# Mutating an antibody Fv against a DUF5348 protein

The target was a DUF5348 domain-containing protein from Bacillaceae, possibly a single domain of it.

Target sequence: MEYGYMIWSPFDEQWVVRVDQDTHVMQFSMPFDLRIHGHFYEVNLWKDSVWHVFLGGVRFNLSCSEVYRIRLDESTLFFPDIPDENLPF

Starting Fv, numbered sequentially along each chain: VH: EVQLQQSGAELVRPGALVKLSCKASGFTITNYGLHWVKQRPEQGLELIGWITRRDLEIIYDPKFQDKASITADTSSNTAYLQLSSLTSEDTAVYYCARAELSTYGYWGQGTTLTVSS VL: DIKMTQSPSSMSASLGESVTITCKASRDTFDMFSWYQQKPWKSPKTLIYYAYKKRDGVPSRFSGSGSGQDYSLTISSLESDDTATYYCLQSYDYSATFGSGTKLELK

Modelled complex:
């Protein structure tokens, strides 16, 4: 398990992950642990009009101005990039 | 091959209005953020604003909110920058650029605008 | 707004030398940071993105480093083709900010 940050990129209009000294584009198919109020929840990214996750089944809206602490399996960082046209928007 | 082809140089008088164009080829402009950047020799590079991908919303740097109007024509794959109430401060080279990977991956060749009385 | 301090503003160096250009941001940019080369009358060219990753086709003598607020571009084994102005960019927030530039000339 690796600790990092999930950060909104205004340029790319997508979430970016920084783990150690490396940066990755967040993939929609990648589960990760999101830290909210001192607790980690296993989540996936969702989007309707607002980016959100489900914390134990309860909807939690994300803010693009917030930097989130995350934790993820290092093996998930080697998934192939998804082309832009296949993004779930 | 990705290319951004900008319109030709403009020489205009103060108070006029100008519309610059940026035609994309090798990609669809709705799939990337397309930014406009101003360059003056002593002032460096400044972001003007951009068209968001997919939703085509316009985001302006506050300094250019009342100066610039950014639009796109998806059918011609072309973005436009309109500058109003021109002054000598608007004399610059204007670039369009495609945003990707938190950087500008491709740049247009630039359009020189000269505002002279 | 994130302020960028790029230094030096200009420098001279000899062929084969190594030079380092620095940029300091007023806040953490989380490696949303890039470096550009611009030659006279040309548009900028991307060298480095995500602070340290080289764009395809960029020579191996160019390298980016740093994190947080402090970033550097190093050019090793200088060649005459490296005469240019170099800019950094932070793209972390909506008011993306360029450094003021470093003009590099070879002796």
């Amino acid at each position: 398990m690796e600790y990092g940050y999930m950060i909104w990129s205004p340029f790319d209009e997508q979430w970016v992950v920084r783990v150690d000294q490396d940066t990755h584009v967040m993939q929609f198919s990648m589960p990760f642990d999101l830290r909210i109020h001192g607790h980690f929840y296993e989540v996936n990214l969702w989007k309707d009009s607002v980016w959100h996750v489900f914390l134990g089944g309860v909807r939690f809206n994300l803010s693009c101005s917030e930097v989130y602490r995350i934790r993820l399996d290092e093996s998930t960082l080697f998934f192939p990039d998804i082309p832009d046209e296949n993004l779930p928007f | 091959e990705v290319q951004l082809q900008q319109s030709g140089a403009e020489l205009v008088r103060p108070g006029a209005l100008v519309k610059l164009s940026c035609k994309a080829s090798g990609f669809t402009i709705t799939n990337y953020g397309l930014h406009w950047v101003k360059q003056r020799p002593e002032q460096g590079l400044e972001l003007i604003g951009w068209i968001t991908r997919r939703d085509l919303e316009i985001i302006y740097d506050p300094k250019f909110q009342d100066k610039a109007s950014i639009t796109a024509d998806t059918s011609s794959n072309t973005a436009y920058l309109q500058l109003s109430s021109l002054t000598s401060e608007d004399t610059a080279v204007y670039y369009c650029a495609r945003a990707e990977l938190s950087t500008y991956g491709y740049w247009g060749q630039g359009t020189t605008l000269t505002v002279s009385s | 707004d994130i302020k960028m301090t790029q230094s030096p503003s200009s420098m001279s160096a000899s062929l084969g030398e190594s030079v380092t250009i620095t940029c300091k941001a007023s806040r953490d940019t989380f490696d949303m940071f890039s470096w550009y080369q611009q030659k006279p009358w040309k548009s900028p060219k991307t060298l480095i993105y995500y602070a340290y990753k080289k764009r395809d086709g960029v020579p191996s003598r160019f390298s980016g480093s740093g994190s947080g607020q402090d970033y550097s571009l190093t050019i090793s084994s200088l060649e005459s083709d490296d005469t240019a102005t170099y800019y950094c960019l932070q793209s972390y927030d909506y008011s993306a900010t360029f450094g003021s530039g470093t003009k590099l000339e070879l002796k």

All structures and binding changes described here were predicted by computer, not measured in the lab.

## Step 1: heavy-chain Tyr104 to Asp

Aspartate in place of heavy-chain Tyr104, in CDR-H3, was predicted to impair binding relative to the parent sequence, the best design so far. The tyrosine had packed against target Phe11, and the variant could not be placed reliably on the target. A small, charged side chain was probably a poor partner for that hydrophobic ring.

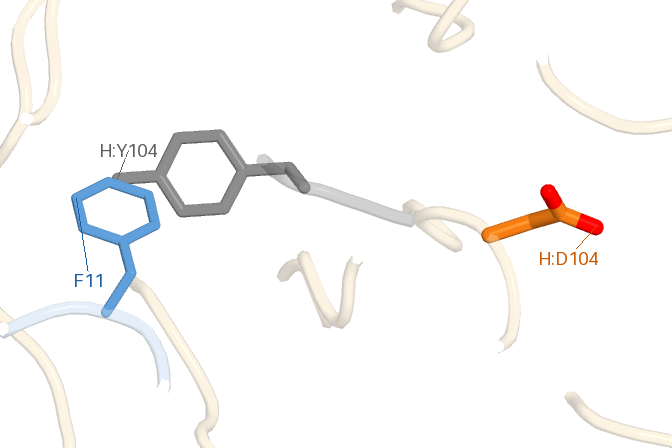
Aspartate in place of heavy-chain Tyr104, overlaid on the parent's pose near target Phe11, with the old side chain gray, the new one orange and the target blue. In every panel, a dashed line is a polar contact in that particular model; the text follows the consensus of the predictions, so the two can differ.

## Step 2: heavy-chain Arg53 to His

Histidine in place of heavy-chain Arg53, in CDR-H2, was predicted to leave binding about the same, and was not kept. Arginine's hydrogen bonds to the backbone of target Asp12 and Glu13 disappeared, as did its salt bridge with Asp84. Histidine still packed against Glu13 and bonded to it through its own backbone, while heavy-chain Arg54 gained possibly compensating contacts with Glu13.

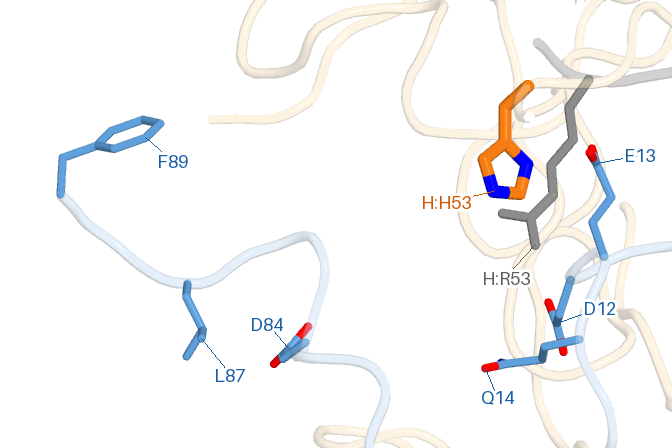
Histidine in place of heavy-chain Arg53, with target Asp12, Glu13 and Asp84.

## Step 3: light-chain Phe30 to Asn

With asparagine in place of light-chain Phe30, in CDR-L1, predicted binding hardly changed, so the parent sequence stood. The ring had rested against target Ile7 and Val67, whereas asparagine reached only Ile7. The Val67 contact seemed dispensable here.

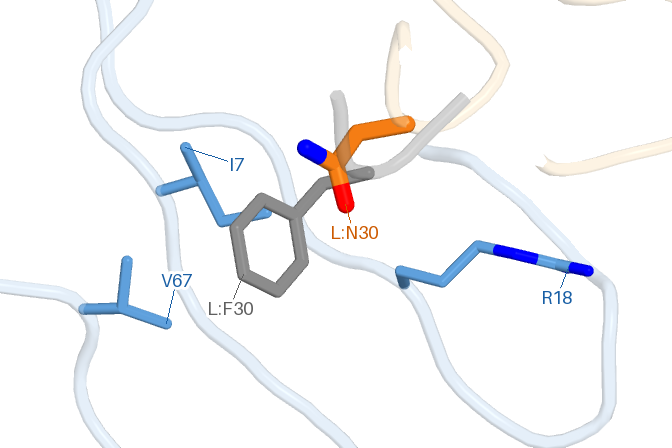
Asparagine in place of light-chain Phe30, with target Ile7, Arg18 and Val67.

## Step 4: heavy-chain Ala99 to Met

Methionine in place of heavy-chain Ala99, in CDR-H3, was predicted to impair binding and was dropped. Both residues packed against target Phe11, but the Fv shifted, and heavy-chain Thr52 and Arg53 lost contacts with target Glu13. The longer side chain probably crowded the pocket around Phe11.

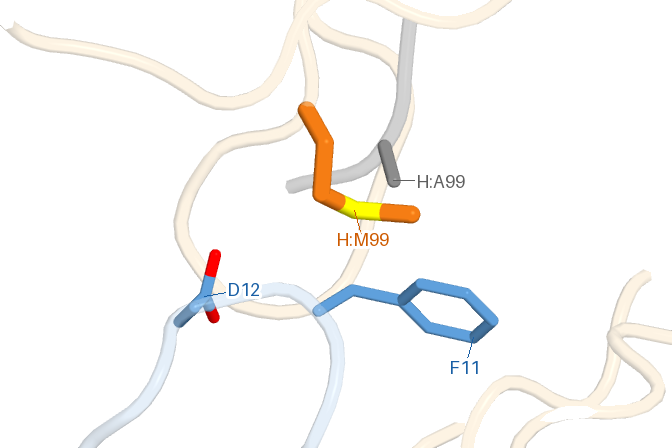
Methionine in place of heavy-chain Ala99, with target Phe11 and Asp12.

## Step 5: light-chain Ser91 to Gln

Glutamine in place of light-chain Ser91, in CDR-L3, was predicted to impair binding too, and was discarded. Like serine, it lay against target Phe11, so the contacts did not explain the result. Space may have been tight on this side of the ring as well.

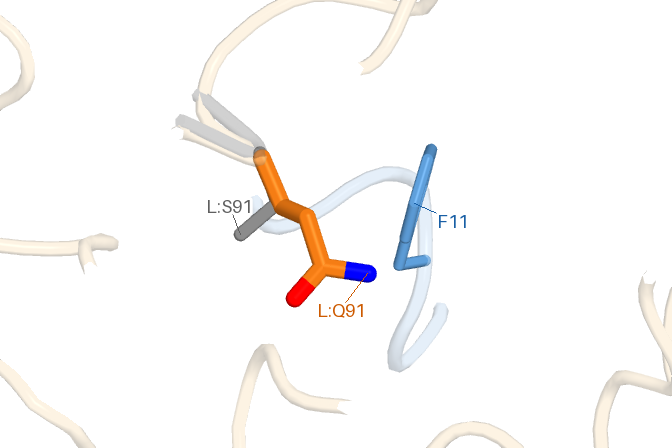
Glutamine in place of light-chain Ser91, with target Phe11.

## Step 6: heavy-chain Ser102 to His

Histidine in place of heavy-chain Ser102, in CDR-H3, was predicted to impair binding and was not retained. It preserved serine's hydrogen bonds to target Asp12 and added one to Ser9. However, the Fv moved: heavy-chain Arg53 parted from target Asp84, and light-chain Met32 from Ser9. Accommodating the ring may have cost more than its bonds returned.

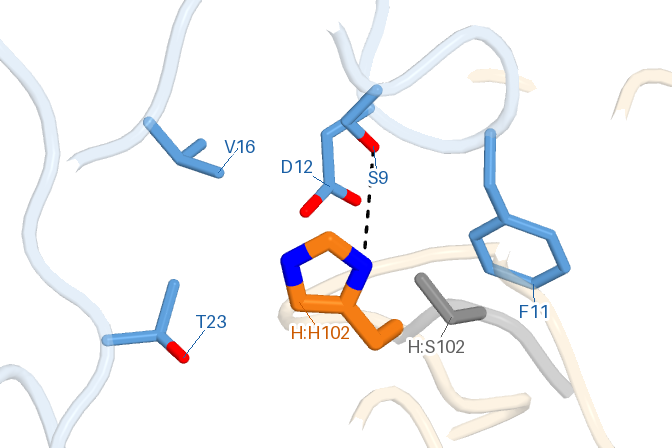
Histidine in place of heavy-chain Ser102, with target Ser9, Phe11 and Asp12.

## Step 7: heavy-chain Arg53 to Ile

Isoleucine in place of heavy-chain Arg53 was predicted to make little difference to binding, leaving the parent sequence unchanged. Although the pose shifted, isoleucine, like histidine, kept the packing and backbone-mediated bond with target Glu13 while losing arginine's other bonds. Positive charge appeared unnecessary here.

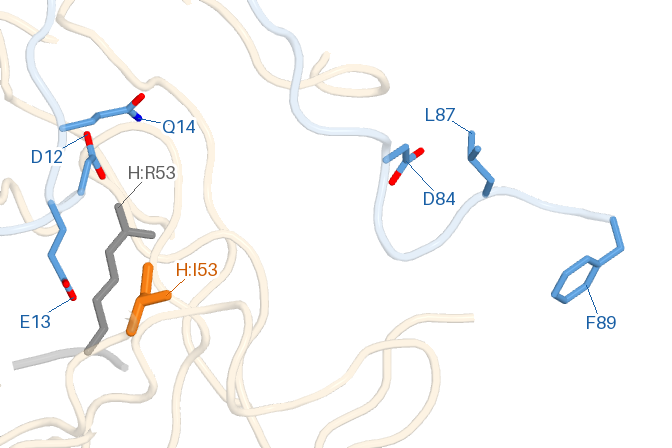
Isoleucine in place of heavy-chain Arg53, with target Asp12, Glu13 and Asp84.

## Step 8: light-chain Tyr52 to Ser

Serine in place of light-chain Tyr52, in CDR-L2, was predicted to improve binding, and the variant became the parent sequence. Tyrosine had packed against and hydrogen-bonded to target Gln21 and Asp22, whereas serine only grazed Gln21. The Fv resettled, losing some contacts but bringing heavy-chain Leu101 against target Ile82 and light-chain Tyr92 against Val67. Removing the ring may have allowed a better overall fit.

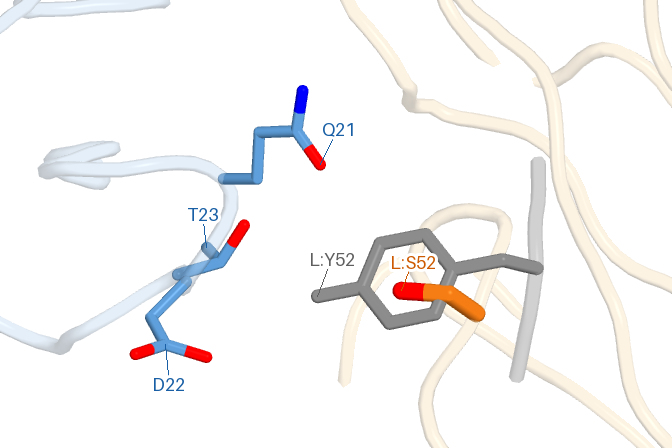
Serine in place of light-chain Tyr52, with target Gln21, Asp22 and Thr23.

## Step 9: heavy-chain Arg54 to Val and Tyr106 to Lys

Valine in place of heavy-chain Arg54 (CDR-H2) and lysine in place of heavy-chain Tyr106 (CDR-H3) were together predicted to impair binding, and neither was kept. Valine lost arginine's hydrogen bond to the target Glu13 backbone, while position 106 stayed marginal, near target Glu85. Light-chain Met32 also lost touch with target Val16. Neither mutation could be singled out.

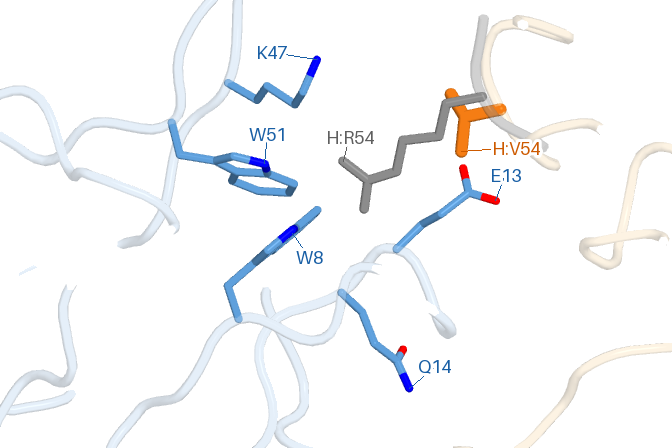
Valine in place of heavy-chain Arg54, with target Trp8, Glu13 and Gln14.

## Step 10: heavy-chain Thr103 to Ser and light-chain Met32 to Phe

Serine in place of heavy-chain Thr103 (CDR-H3), paired with phenylalanine in place of light-chain Met32 (CDR-L1), was predicted to improve binding, and both were carried forward. Position 103 still only brushed target Phe11. Methionine had covered target Ser9 and Val16, and phenylalanine extended this to Ile7 and Trp8. As the pose shifted, light-chain Lys53 formed a salt bridge with target Asp22. A flat ring plausibly suited these strands, though it was not tested alone.

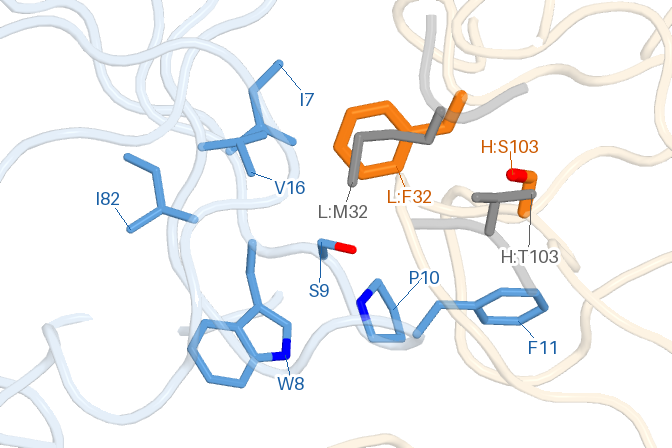
Phenylalanine in place of light-chain Met32 and serine in place of heavy-chain Thr103, with target Ile7, Trp8, Ser9, Phe11 and Val16.

## Step 11: heavy-chain Ser102 to Gly

Glycine in place of heavy-chain Ser102 was predicted to impair binding severely and was dropped. The backbone bond to target Asp12 survived, but the hydrogen bond to Ser9 vanished with the side chain, and heavy-chain Trp50 came away from target Pro10. Given the histidine result, this position seemed to need both compactness and a hydrogen-bonding group. Glycine may also have loosened the loop.

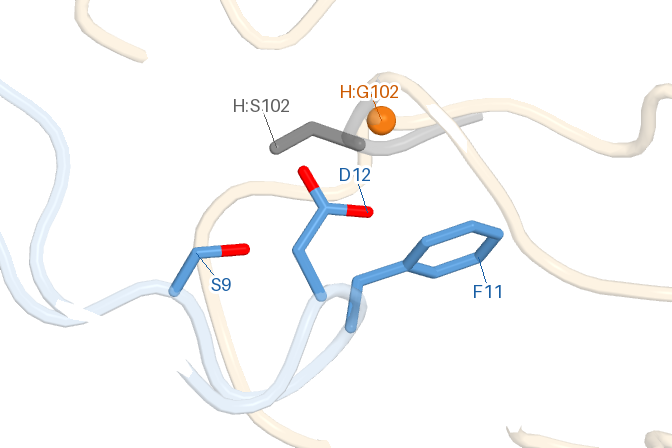
Glycine in place of heavy-chain Ser102, with target Ser9, Phe11 and Asp12.

## Step 12: heavy-chain Arg54 to Ala and Ile58 to Thr, light-chain Asp31 to Gly and Tyr92 to Phe

This step put alanine in place of heavy-chain Arg54, threonine in place of heavy-chain Ile58, glycine in place of light-chain Asp31 and phenylalanine in place of light-chain Tyr92. The set was predicted to improve binding and joined the parent sequence.

Alanine gave up arginine's bonds to the backbone of target Asp84 and Phe89, and position 58, also in CDR-H2, made no lasting contact either way. In CDR-L1, glycine surrendered a salt bridge with target Arg18, but the backbone of neighboring Phe30 bonded to that arginine instead. Phe92, in CDR-L3, kept tyrosine's packing against target Ile7 and Val67. These contacts did not clearly account for the gain.

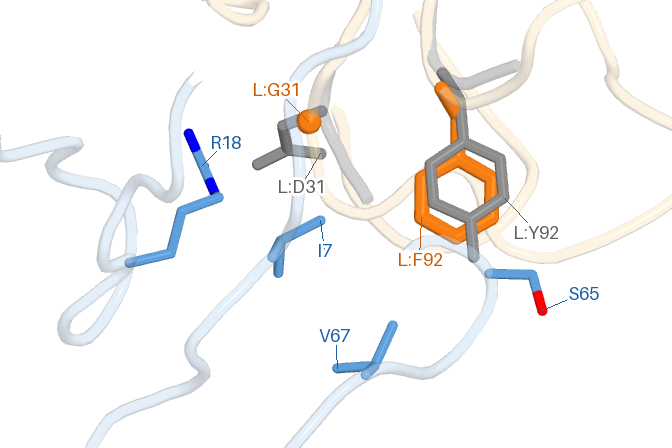
Phenylalanine in place of light-chain Tyr92 and glycine in place of light-chain Asp31, with target Ile7, Arg18 and Val67.

## Step 13: heavy-chain Ser102 to Tyr and light-chain Ala96 to Ile

Tyrosine in place of heavy-chain Ser102, with isoleucine in place of light-chain Ala96 (CDR-L3), was predicted to impair binding greatly, and the pair was discarded. Tyrosine traded serine's side-chain bonds to target Ser9 and Asp12 for packing that extended to Val16 and Thr23. Isoleucine still met target Phe11, but light-chain Leu89 no longer did. Either enlargement could have crowded the interface.

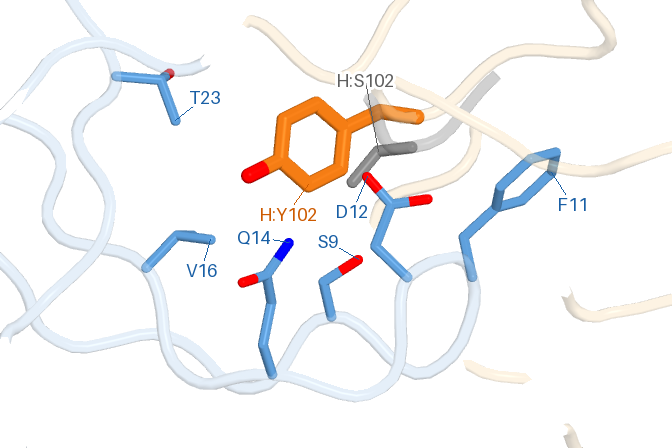
Tyrosine in place of heavy-chain Ser102, with target Ser9, Asp12, Val16 and Thr23.

## Step 14: heavy-chain Ala99 to Trp, light-chain Phe32 to Ser, Lys53 to Asn and Arg55 to Met

Tryptophan in place of heavy-chain Ala99 came with three light-chain mutations: serine in place of Phe32, asparagine in place of Lys53 and methionine in place of Arg55. Together they were predicted to impair binding severely, and none was kept.

No trustworthy pose emerged. In the parent sequence, Ala99 had met target Phe11, Phe32 had covered target Ile7, Ser9 and Val16, and Lys53 had paired with target Asp22. Arg55, in CDR-L2, had no stable contact. Crowding, lost packing and lost charge were all plausible causes.

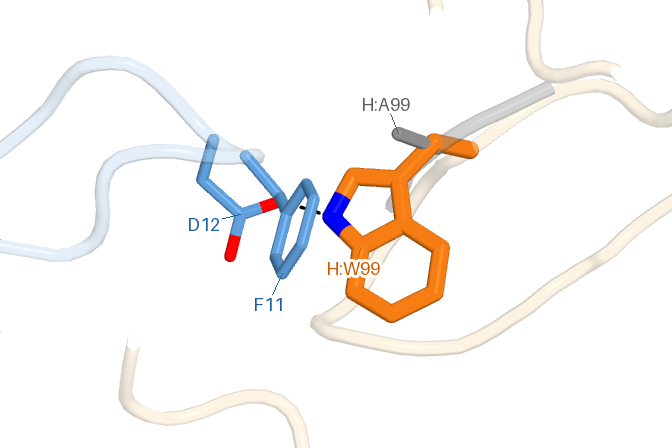
Tryptophan in place of heavy-chain Ala99, with target Phe11 and Asp12.

## Step 15: heavy-chain Gly33 to Pro and Ser103 to Asn, light-chain Phe92 to Trp and Tyr94 to His

Here proline stood in place of heavy-chain Gly33, asparagine in place of heavy-chain Ser103, tryptophan in place of light-chain Phe92 and histidine in place of light-chain Tyr94. The combination was predicted to impair binding heavily, so the parent sequence remained.

Proline, in CDR-H1, gained packing against target Glu13, while position 103 stayed peripheral. In CDR-L3, tryptophan kept target Ile7 but lost Val67, and histidine kept Pro10 but lost tyrosine's packing and hydrogen bond with Trp8. The pose also shifted. Poorer CDR-L3 coverage may have contributed, though no mutation was isolated.

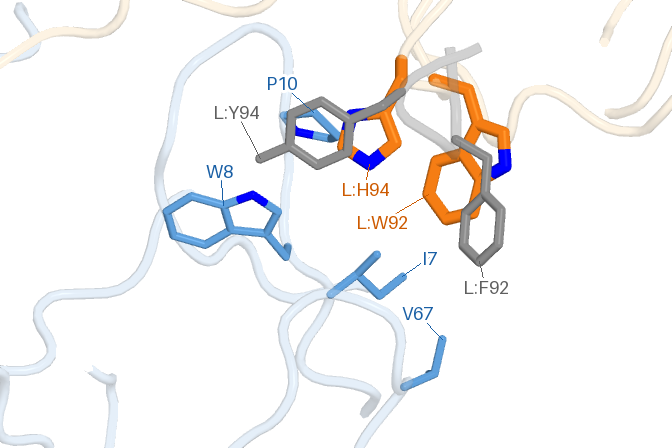
Tryptophan in place of light-chain Phe92 and histidine in place of light-chain Tyr94, with target Ile7, Trp8, Pro10 and Val67.

## Step 16: light-chain Ser91 to Val and Phe92 to Leu

Valine in place of light-chain Ser91 and leucine in place of light-chain Phe92 were predicted to impair binding sharply, and both were dropped. Valine still met target Phe11, but leucine lost the ring's packing against Ile7 and Val67. That loss, extra bulk at position 91, or both could have been responsible.

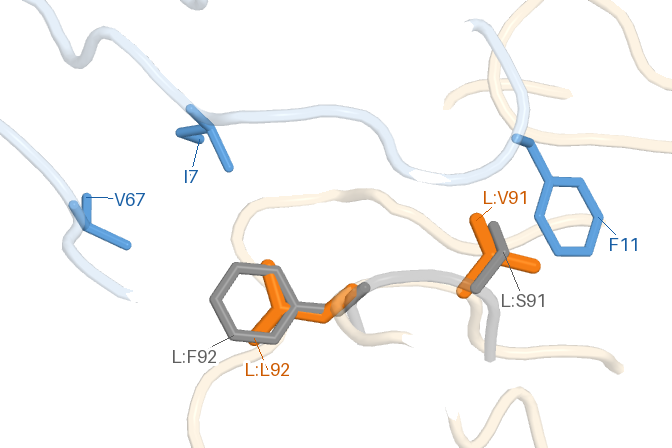
Leucine in place of light-chain Phe92 and valine in place of light-chain Ser91, with target Ile7, Phe11 and Val67.

## Step 17: heavy-chain Tyr32 to Arg and Tyr104 to Asn

With arginine in place of heavy-chain Tyr32 (CDR-H1) and asparagine in place of heavy-chain Tyr104, the variant was predicted to impair binding greatly and was set aside. Its pose was too uncertain to interpret. Tyr32 had bonded to the target Glu85 backbone, and Tyr104 had packed against Phe11. The outcome echoed step 1, although the arginine may have shared the blame.

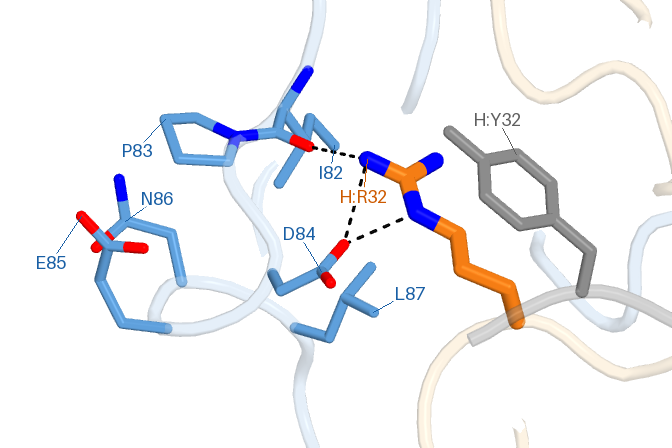
Arginine in place of heavy-chain Tyr32, with target Asp84, Glu85 and Asn86.

## Step 18: heavy-chain Leu101 to His

Histidine in place of heavy-chain Leu101, in CDR-H3, was predicted to improve binding and was kept. It retained the backbone bond to target Asp12 but lost leucine's packing against Pro80. The new contacts lay elsewhere: light-chain Phe32 reached target Arg18, while light-chain Ser52 and the backbone of framework Gly66 bonded to target Gln21. The benefit may therefore have been indirect.

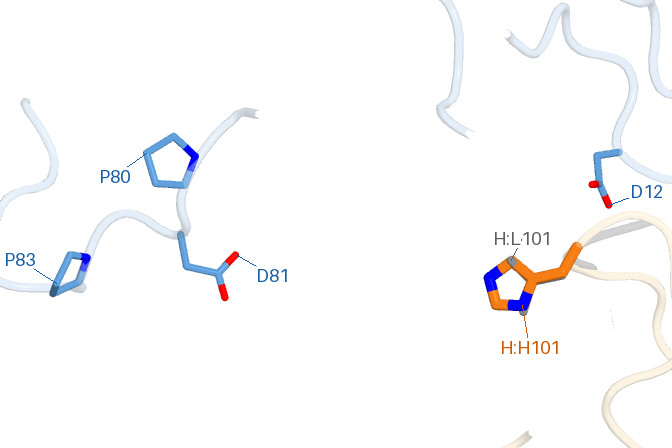
Histidine in place of heavy-chain Leu101, with target Asp12, Pro80 and Asp81.

## The resulting design

The best design combined the mutations from steps 8, 10, 12 and 18. It was predicted to bind far better than the starting Fv, with a confidently modelled interface.

Final sequence: VH: EVQLQQSGAELVRPGALVKLSCKASGFTITNYGLHWVKQRPEQGLELIGWITRADLETIYDPKFQDKASITADTSSNTAYLQLSSLTSEDTAVYYCARAEHSSYGYWGQGTTLTVSS VL: DIKMTQSPSSMSASLGESVTITCKASRDTFGFFSWYQQKPWKSPKTLIYYASKKRDGVPSRFSGSGSGQDYSLTISSLESDDTATYYCLQSFDYSATFGSGTKLELK

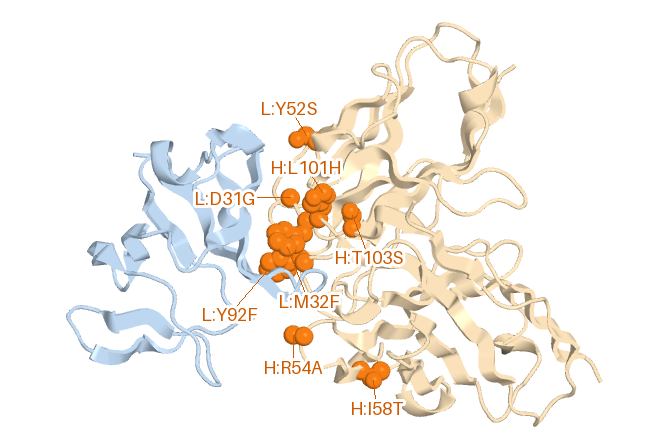
The final complex, with the target pale blue, the Fv pale orange and the mutated side chains as orange spheres.

## What the predictions favored

The interface centered on the target loop from Pro10 to Asp12. Phe11 sat among heavy-chain His35, Ala99 and Tyr104 and light-chain Leu89, Ser91 and Ala96. The predictions favored an aromatic ring at heavy-chain 104 and small side chains at heavy-chain 99 and light-chain 91. Alongside, they favored a compact hydroxyl at heavy-chain 102, where serine bonded to target Ser9 while the backbone at 101 and 102 held Asp12.

The target surface around Ile7, Trp8, Val16 and Val67 appeared to suit aromatic rings, supplied by light-chain Phe32, Phe92 and Tyr94, although that evidence came from combined mutations. Toward the edges, serine was preferred to tyrosine at light-chain 52 and histidine to leucine at heavy-chain 101, while heavy-chain 53 and light-chain 30 tolerated change.

The changes to avoid were added bulk around Phe11, small polar replacements for heavy-chain Tyr104, and either enlarging or removing the side chain of heavy-chain Ser102.